# Designing a minibinder against DsrE

Let's begin with a tryptophan. It sits on a short helix near the N-terminus of our target, the bacterial sulfur reduction protein DsrE, and offers a binder a broad aromatic surface. Every structure and binding effect you will meet here comes from computation, and none from measurement.

The target sequence: MLDRWIRQVGVALAVTALGTFAAAEASHLSDNPKKHKIVYQLNEAGIEKARFVLGNIQNHINGVGTQHIEAVELVVFGPALKVFVTKDMDSAVRQILERLQTQGLSFGACGNTMRNFNLTLDQLVEGAKPLPQGGVVRLMELQEQGYINIHP

Our starting design, a 93-residue minibinder with four helices: MNYFEELLEELQRLVEAGDYRGIRRFLRRVLRRARRALDDSDYRNLERIVKYLLEEIEEGNFEAVRRLAKIFIRALRSAAERAARRAADDDDD

Here is the predicted structure of the unmutated complex.
């Protein structure tokens, strides 16, 4: 099963001489510098603020290069969480967020906010994970693990 | 295209069965193949999603794992399509 899509892609790459690809990866694994851990927070209502913060995350990934990022998480709490209710989500916000998630953005939804607004995970954007102890506890825990906190 | 749907169904079945060793083997196999077939950026994005999947499994957050599985397969499909386009563009017409 997995081999079929690899063979599909592998056949497409057969016309290229990629003989150094495996060697380069092994070298990078042994000598890679420390990678960044980043947490972004979003707590203000409104589509404009959500687009701004998501754009900042995209610029951050582009600017440092995804190979230098160990983890990147967006923690959403307060009124901002309503922006990510799937039924009502702005299409541009949804598209940007989905693109970021395929680039390995983790999306955390504050559990206290979810309870306050009576929201369940199935109402929120795909890939959202609940933060049952709340968004600010998650921010504290991540910073204690060496995450750089950014509040645009 | 149905191929990636089969991968998602397999991963979801492993998650629902609680087969954590099977999940780890599946993900490792996919990453190993991806390393050979995809550019470094696409590989690193997938690697990060796998890290999140394994963390949620260890924490017992199985609903989060099911949702992340969908993101992982979407990312894998997108990366495979980019790799196929690069190879097709390099094939001389």
């Amino acid at each position: 099963m997995l081999d079929r899509w690899i063979r599909q892609v592998g056949v497409a790459l057969a016309v290229t001489a990629l003989g150094t690809f495996a060697a380069a990866e092994a070298s990078h694994l042994s000598d890679n510098p420390k990678k960044h851990k980043i947490v972004y927070q979003l707590n203000e209502a409104g589509i404009e603020k959500a687009r701004f913060v998501l754009g900042n995350i995209q610029n951050h990934i582009n600017g440092v290069g995804t190979q230098h990022i160990e983890a990147v998480e967006l923690v959403v709490f307060g009124p901002a969480l309503k922006v990510f209710v799937t039924k009502d989500m702005d299409s541009a916000v949804r598209q940007i967020l989905e693109r970021l998630q395929t680039q390995g953005l983790s999306f955390g939804a504050c559990g206290n906010t979810m309870r306050n607004f009576n929201l369940t995970l199935d109402q929120l954007v795909e890939g959202a994970k609940p933060l049952p102890q709340g968004g600010v506890v998650r921010l504290m825990e991540l910073q204690e693990q060496g995450y750089i906190n950014i509040h645009p | 295209m149905n191929y990636f749907e089969e991968l998602l169904e397999e991963l979801q079945r492993l998650v629902e069965a609680g087969d954590y060793r099977g999940i780890r083997r599946f993900l490792r196999r996919v990453l190993r193949r991806a390393r050979r077939a995809l550019d470094d950026s696409d590989y690193r994005n997938l690697e990060r999603i796998v890290k999140y999947l394994l963390e949620e499994i260890e924490e017992g957050n199985f609903e989060a794992v099911r949702r992340l599985a969908k993101i992982f397969i979407r990312a894998l499909r997108s990366a495979a399509e980019r790799a196929a386009r690069r190879a097709a563009d390099d094939d001389d017409d």

That tryptophan is target Trp5, initially surrounded by binder Tyr3, Phe4, Leu38 and Leu76. The binder's third helix runs past target Thr66 to Ala71 and Thr102 to Ser106, and its fourth reaches target Leu121 and Glu126. A script chooses the mutations, always in the binder, and we compare each mutant with the best design so far, the incumbent.

## 1. Positions 2, 45 and 64

We change Asn2 to Asp, Asn45 to Ser and Ala64 to Val, and the modelled interaction gets stronger. Ser45, in helix 3, gives up a hydrogen bond to target Thr66 but stays against target Gln103. In helix 4, the larger Val64 rests on target Lys129, which alanine only grazed. Position 2 has no lasting contact either way. Closer packing may outweigh the lost bond, though we cannot separate the effects. This mutant becomes the incumbent.

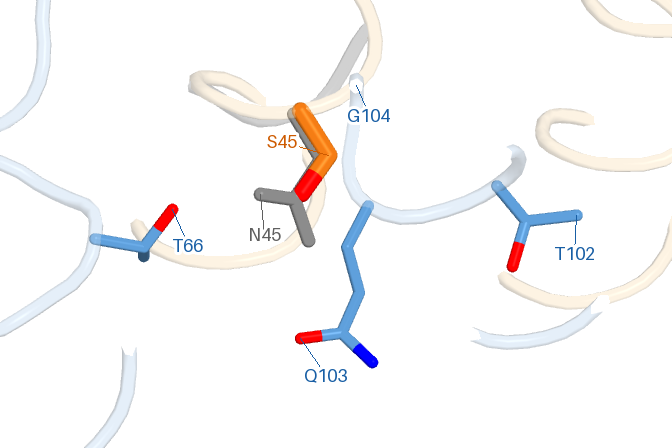
Asn45 to Ser beside target Thr66 and Gln103, with the old side chain gray, the new one orange and target residues blue. The close-ups each come from a single predicted structure, whose polar contacts are dashed; the text goes by what most predictions agree on, which may be fewer bonds.

## 2. Positions 45, 48 and 52

Ser45 to Asn, Arg48 to Phe and Tyr52 to Arg together are predicted to weaken binding severely. No reliable complex emerges, so consider what we removed from helix 3. Arg48 hydrogen-bonds to the backbone of target Thr66, Ile69 and Gln103, which a phenyl ring cannot do. Tyr52 bonds to the backbone of target Val72 and Gly104. Asn45 merely restores the starting residue, so the other two are likelier causes.

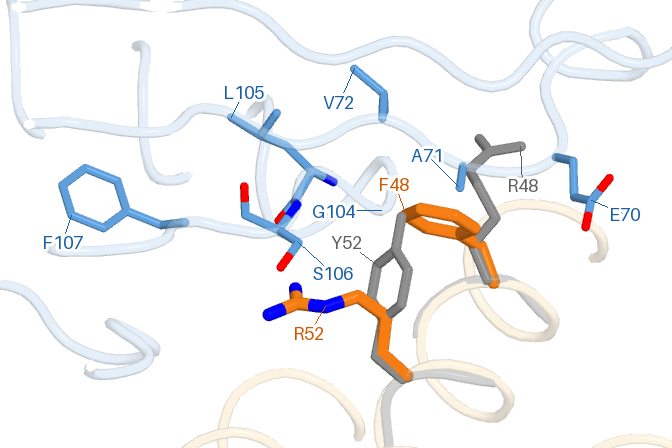
Arg48 to Phe and Tyr52 to Arg, overlaid on the earlier pose near target Glu70, Val72 and Gly104.

## 3. Positions 48 and 75

Next come Arg48 to Glu and Ala75 to Glu, expected to reduce affinity sharply. The binder finds no convincing placement. Glutamate cannot donate hydrogen bonds to backbone carbonyls, and at 48 it would sit near the acidic target Glu70. At 75, it may crowd target Thr102, where alanine fitted.

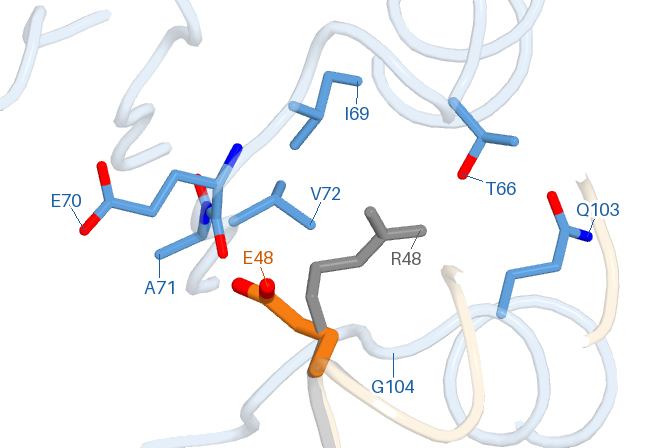
Arg48 to Glu, overlaid on the earlier pose near target Thr66, Ile69 and Glu70.

## 4. Positions 41, 44, 67 and 74

This mutant carries Ser41 to Thr, Arg44 to Asn, Arg67 to Tyr and Arg74 to His. It is predicted to destabilize the complex greatly, leaving its arrangement uncertain. In the incumbent, Arg67 on helix 4 bonds to the backbone of target Leu121, Leu124 and Val125, a pattern tyrosine is unlikely to reproduce. But Ser41, Arg44 and Arg74 also meet target Thr66, Gln67 and Thr102, respectively, so the cause stays open.

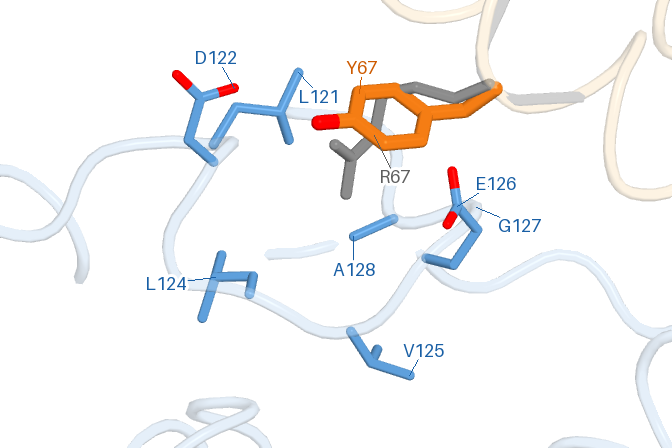
Arg67 to Tyr, overlaid on the earlier pose near target Leu121, Leu124 and Val125.

## 5. Positions 51, 56 and 67

Lys51 to Leu, Glu56 to Asp and Arg67 to Gln are predicted to be tolerated. Leu51 drops a faint contact with target Glu70, while Asp56 keeps the salt bridge to target Lys129. Gln67 loses the backbone bonds and leans on target Glu126, whose salt bridge to binder Lys70 disappears. So Arg67's bonds look dispensable, at least here. With no gain, the incumbent stays.

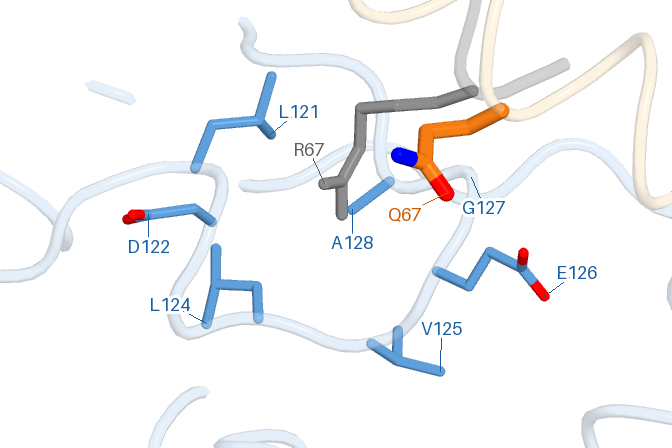
Arg67 to Gln near target Leu121, Val125 and Glu126.

## 6. Positions 45, 48 and 63

With Ser45 to Ile, Arg48 to Phe and Glu63 to Asp, the modelled interaction gets far weaker, and no binding mode is trustworthy. Again, phenylalanine cannot supply Arg48's hydrogen bonds. The branched Ile45 might also crowd target Gln103, and the shorter Asp63 might fall short of target Leu121.

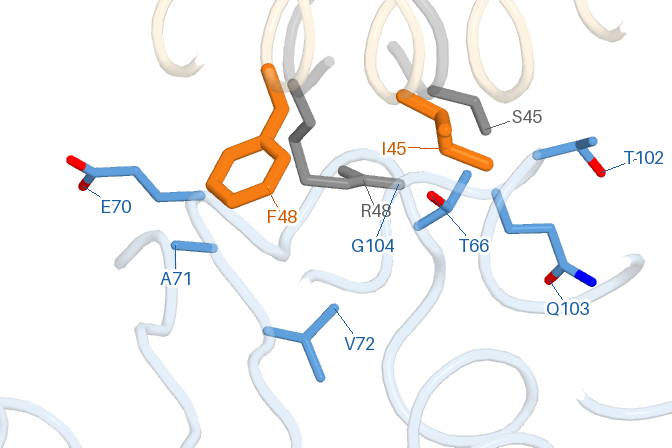
Arg48 to Phe and Ser45 to Ile, overlaid on the earlier pose near target Thr66 and Gln103.

## 7. Positions 45 and 49

Now take Ser45 to Gln and Ile49 to Gln. The pair is predicted to be highly damaging, with no dependable docking. These residues lie one helical turn apart, facing target Thr102, Gln103 and Gly104. Glutamine may be too long at 45, or too polar to replace isoleucine's snug contact at 49.

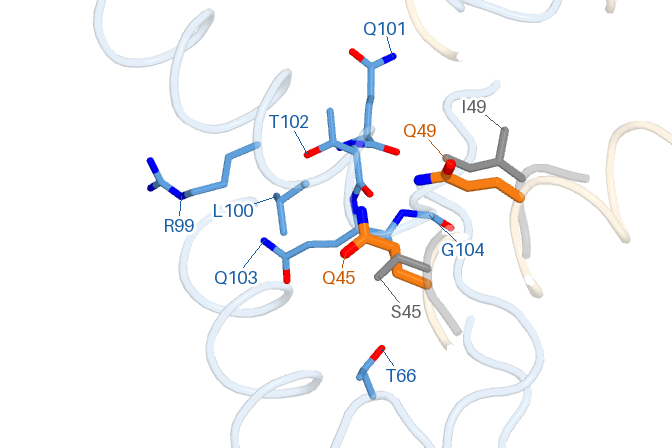
Ser45 to Gln and Ile49 to Gln, overlaid on the earlier pose near target Thr102, Gln103 and Gly104.

## 8. Positions 38 and 52

Leu38 to Phe with Tyr52 to Gln is expected to enhance affinity. From the loop before helix 3, Phe38 reaches target Trp5, which leucine was not steadily contacting in the incumbent. Gln52 loses the bond to target Val72, but keeps the one to the Gly104 backbone and still lies against Ser106. Aromatic packing is a plausible source of the gain, though either mutation could contribute. We carry both forward.

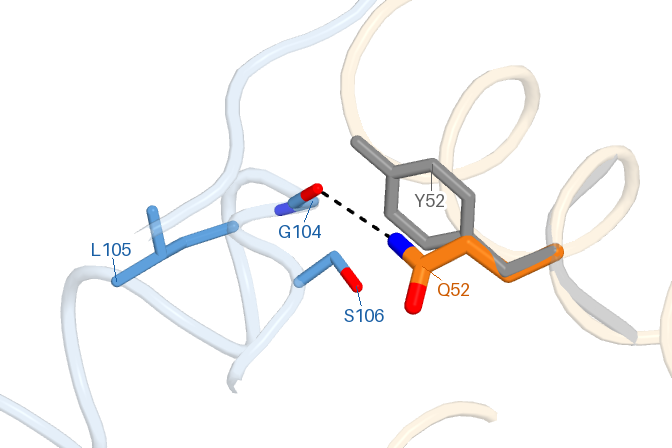
Tyr52 to Gln near target Gly104 and Ser106, with the old binder overlaid on the new pose.

## 9. Positions 52 and 76

What about Gln52 to Phe and Leu76 to Tyr? They are predicted to weaken binding drastically, and the complex cannot be placed reliably. Tyrosine and glutamine at 52 both hydrogen-bonded to target Gly104; phenylalanine has no side-chain donor. Alternatively, Tyr76 may be too bulky where leucine met target Trp5.

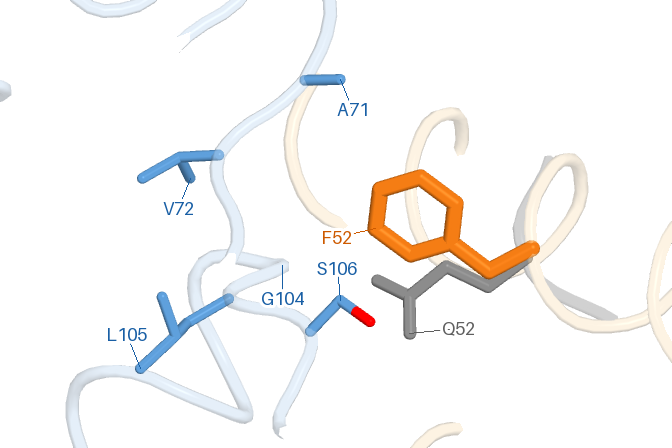
Gln52 to Phe, overlaid on the earlier pose near target Gly104 and Ser106.

## 10. Positions 33, 35, 48 and 63

We combine Arg33 to His, Arg35 to Ala, Arg48 to Ser and Glu63 to Ile, and the modelled interaction gets much weaker. The binder shifts. Ser48 makes one backbone bond, to target Gly104, in place of arginine's network, probably because it lacks the reach. His33, in helix 2, trades a salt bridge with target Asp3 for contact with target Trp5 and Ile6. Ile63 only skims target Leu121, and position 35 remains out of contact.

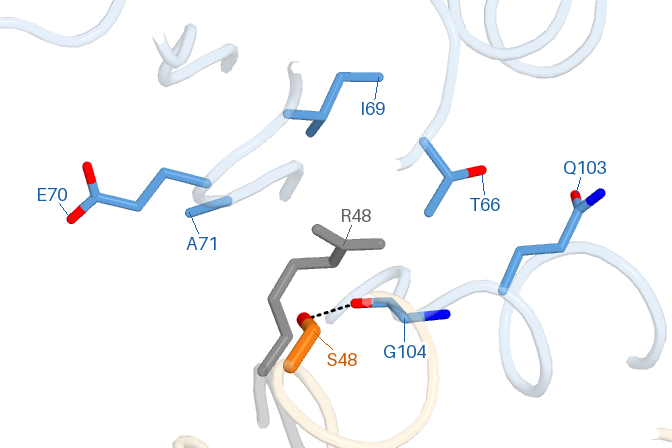
Arg48 to Ser near target Thr66, Ile69 and Gly104.

## 11. Positions 37, 48, 71 and 76

Ala37 to Val, Arg48 to Glu, Ile71 to Gln and Leu76 to Phe are expected to reduce affinity steeply. No credible arrangement remains. Glutamate at 48 is again a suspect, but we have also replaced the residue resting on target Gln101 and Glu126, Ile71, and put another ring beside target Trp5. Ala37 had no lasting contact to lose.

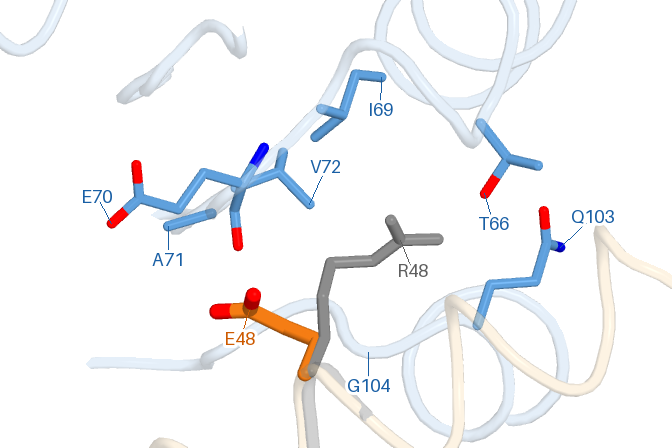
Arg48 to Glu, overlaid on the earlier pose near target Thr66, Glu70 and Gln103.

## 12. Positions 48 and 87

Here we have Arg48 to Tyr and Ala87 to Gly, predicted to destabilize the complex considerably. The binder moves, and Tyr48 bonds to the backbone of target Thr66 and Ile69 but not Gln103. A single hydroxyl apparently cannot tie both target segments together as arginine does. Position 87 has no steady target contact, which points toward 48, although glycine could loosen helix 4.

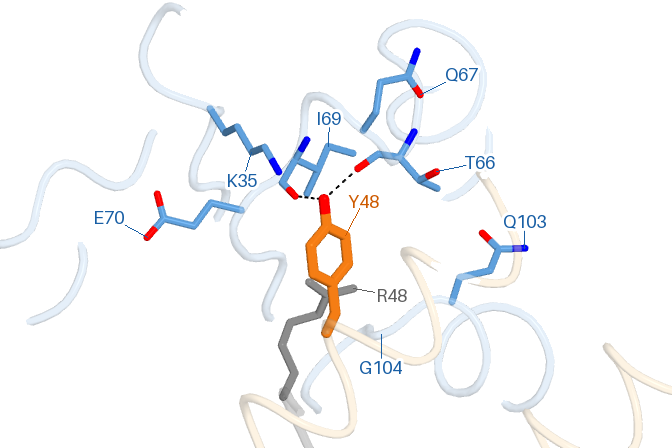
Arg48 to Tyr near target Thr66, Ile69 and Gln103.

## 13. Positions 16, 37, 56 and 78

Glu16 to Ala, Ala37 to Asp, Glu56 to Asn and Ser78 to Leu are predicted to be advantageous. Two positions join the interface. Asp37, ending helix 2, hydrogen-bonds to target Trp5 and touches Ile6, despite the like charge of target Asp3 nearby. Leu78 settles against target Thr102. Asn56 still touches target Lys129, whose salt bridge passes to binder Glu59, while Ala16 stays out of contact. The added contacts plausibly explain the gain, and all four mutations enter the incumbent.

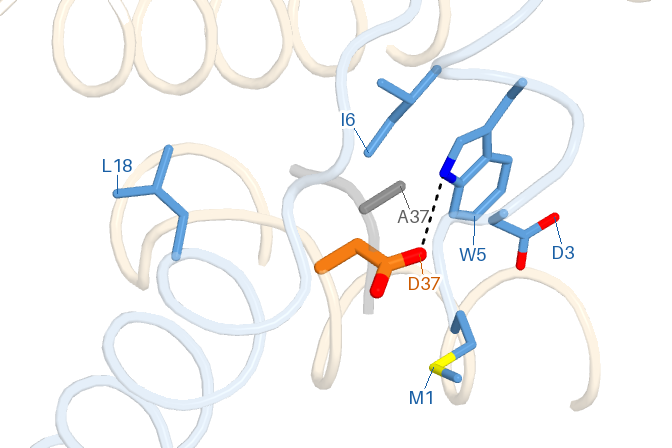
Ala37 to Asp near target Asp3, Trp5 and Ile6.

## 14. Positions 6, 41, 44 and 56

After Glu6 to Arg, Ser41 to Ala, Arg44 to Ala and Asn56 to Ser, predicted affinity is essentially unchanged. The pose shifts. Position 6 loses its salt bridge to target Arg4, and 56 lets go of target Lys129. Ala41 still brushes target Thr66. Meanwhile, Ala44 removes a positive charge near target Lys35 and touches target Gln67, so losses and gains may cancel. We keep the incumbent.

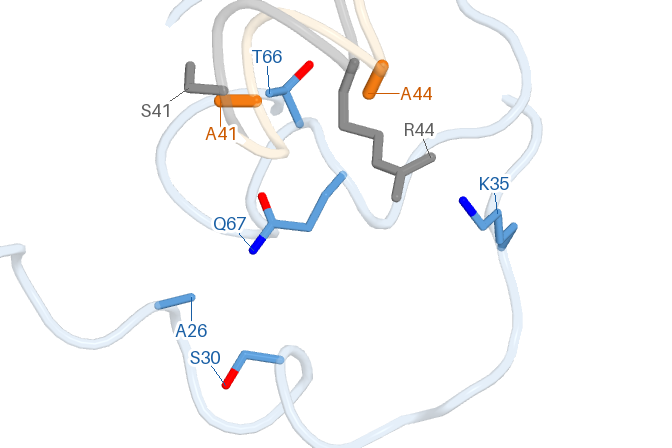
Arg44 to Ala and Ser41 to Ala near target Lys35, Thr66 and Gln67.

## 15. Positions 51 and 89

Lys51 to Arg and Asp89 to Arg leave the modelled interaction about as strong as before. Lys51's salt bridge with target Glu70 gives way to a glancing contact, suggesting that the bridge contributes little. Position 89 has no steady partner in either form. Neither mutation is retained.

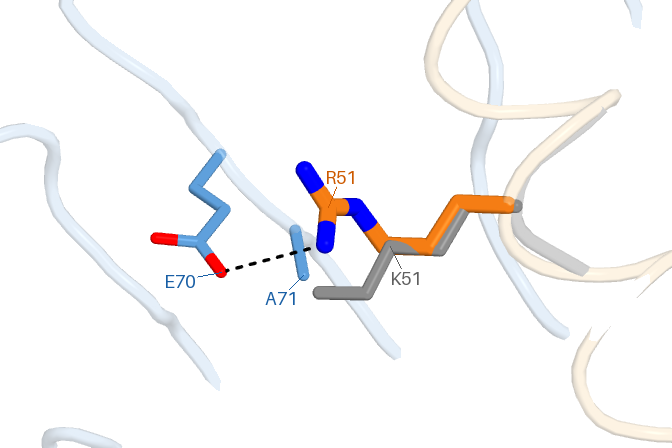
Lys51 to Arg near target Glu70 and Ala71.

## 16. Positions 51, 68, 81 and 83

Lys51 to Arg, Leu68 to Ala, Glu81 to Gln and Ala83 to Gly are predicted to be very damaging. The docking becomes uncertain, and the contacts hardly explain why. Arg51 was just tolerated, Leu68 and Glu81 only graze target Gly127 and Val9, and Ala83 has no steady contact. Perhaps shrinking a leucine and inserting a glycine in helix 4 undermines the binder's own fold.

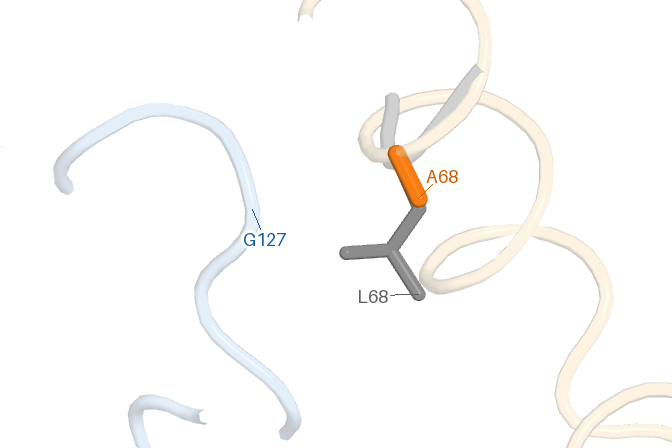
Leu68 to Ala, overlaid on the earlier pose near target Gly127.

## 17. Positions 51 and 63

Pairing Lys51 to Arg with Glu63 to Lys is expected to leave affinity much the same. Arg51 now bonds to the backbone of target Glu70. Lys63 exchanges contact with target Leu121 for a salt bridge to target Asp122, and binder Arg44 gains contact with target Gln67. Exposed polar contacts compete with water, which may be why these add so little. The incumbent stands.

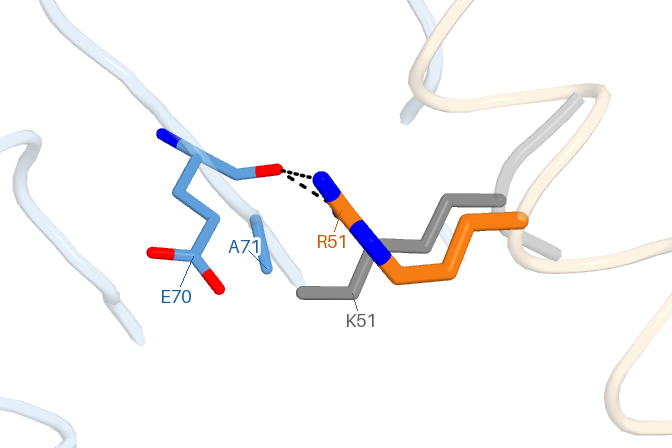
Lys51 to Arg beside target Glu70 and Ala71.

## 18. Positions 35, 38, 74 and 91

Arg35 to Glu, Phe38 to Leu, Arg74 to His and Asp91 to Glu are predicted to be tolerated. Leu38 contacts target Trp5 here, so an aromatic ring seems optional. His74 loses the salt bridge to target Glu126, but binder Arg67 forms one, perhaps compensating. Both His74 and binder Leu78 ease away from target Thr102. Neither Glu35 nor Glu91 has a steady partner. The incumbent is unchanged.

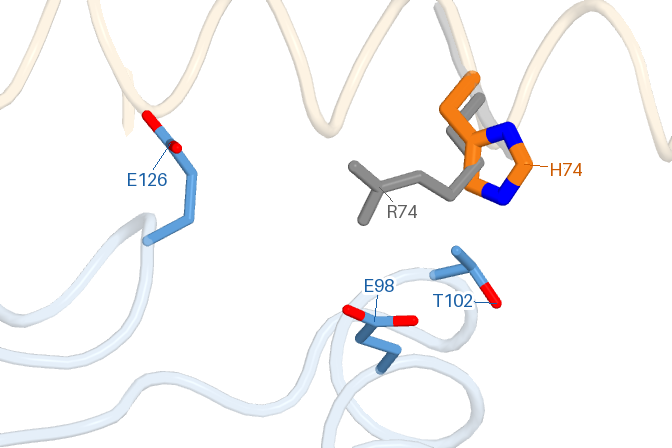
Arg74 to His near target Thr102 and Glu126.

## What this target wants

The best design is mutant 13, which includes the mutations of mutants 1 and 8. It is predicted to bind far more strongly than the start, with a confidently modelled interface.

Its sequence: MDYFEELLEELQRLVAAGDYRGIRRFLRRVLRRARRDFDDSDYRSLERIVKQLLENIEEGNFEVVRRLAKIFIRALRLAAERAARRAADDDDD

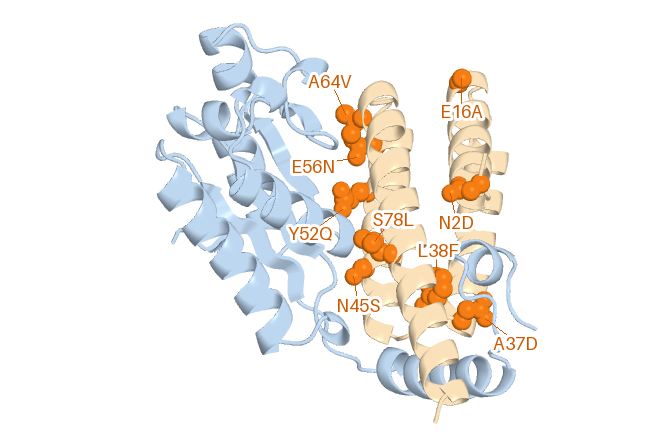
The final complex, with the target pale blue, the binder pale orange and side chains that differ from the start as orange spheres.

The predictions favor, above all, arginine at binder position 48, bridging the backbone of target Thr66, Ile69 and Gln103. Every mutant replacing it fares much worse, though each carries other mutations too. Nearby, they favor a small polar residue at 45, isoleucine at 49, and a hydrogen-bond donor at 52, such as glutamine, that fits against target Gly104.

Around target Trp5, they favor hydrophobic side chains from binder Tyr3, Phe4, Leu76 and either phenylalanine or leucine at 38, with Asp37 adding a hydrogen bond. Binder Val64, Ile71, Ala75 and Leu78 supply packing along helix 4. The charged rim facing target Glu70, Glu126 and Lys129 appears more forgiving.

Mutations only ever came in groups, so the warnings are tentative. The predictions argue against long or branched residues at 45, glutamine at 49, phenylalanine or arginine at 52, acid at 75, aromatics at 76, and alanine at 68 or new glycines within helix 4.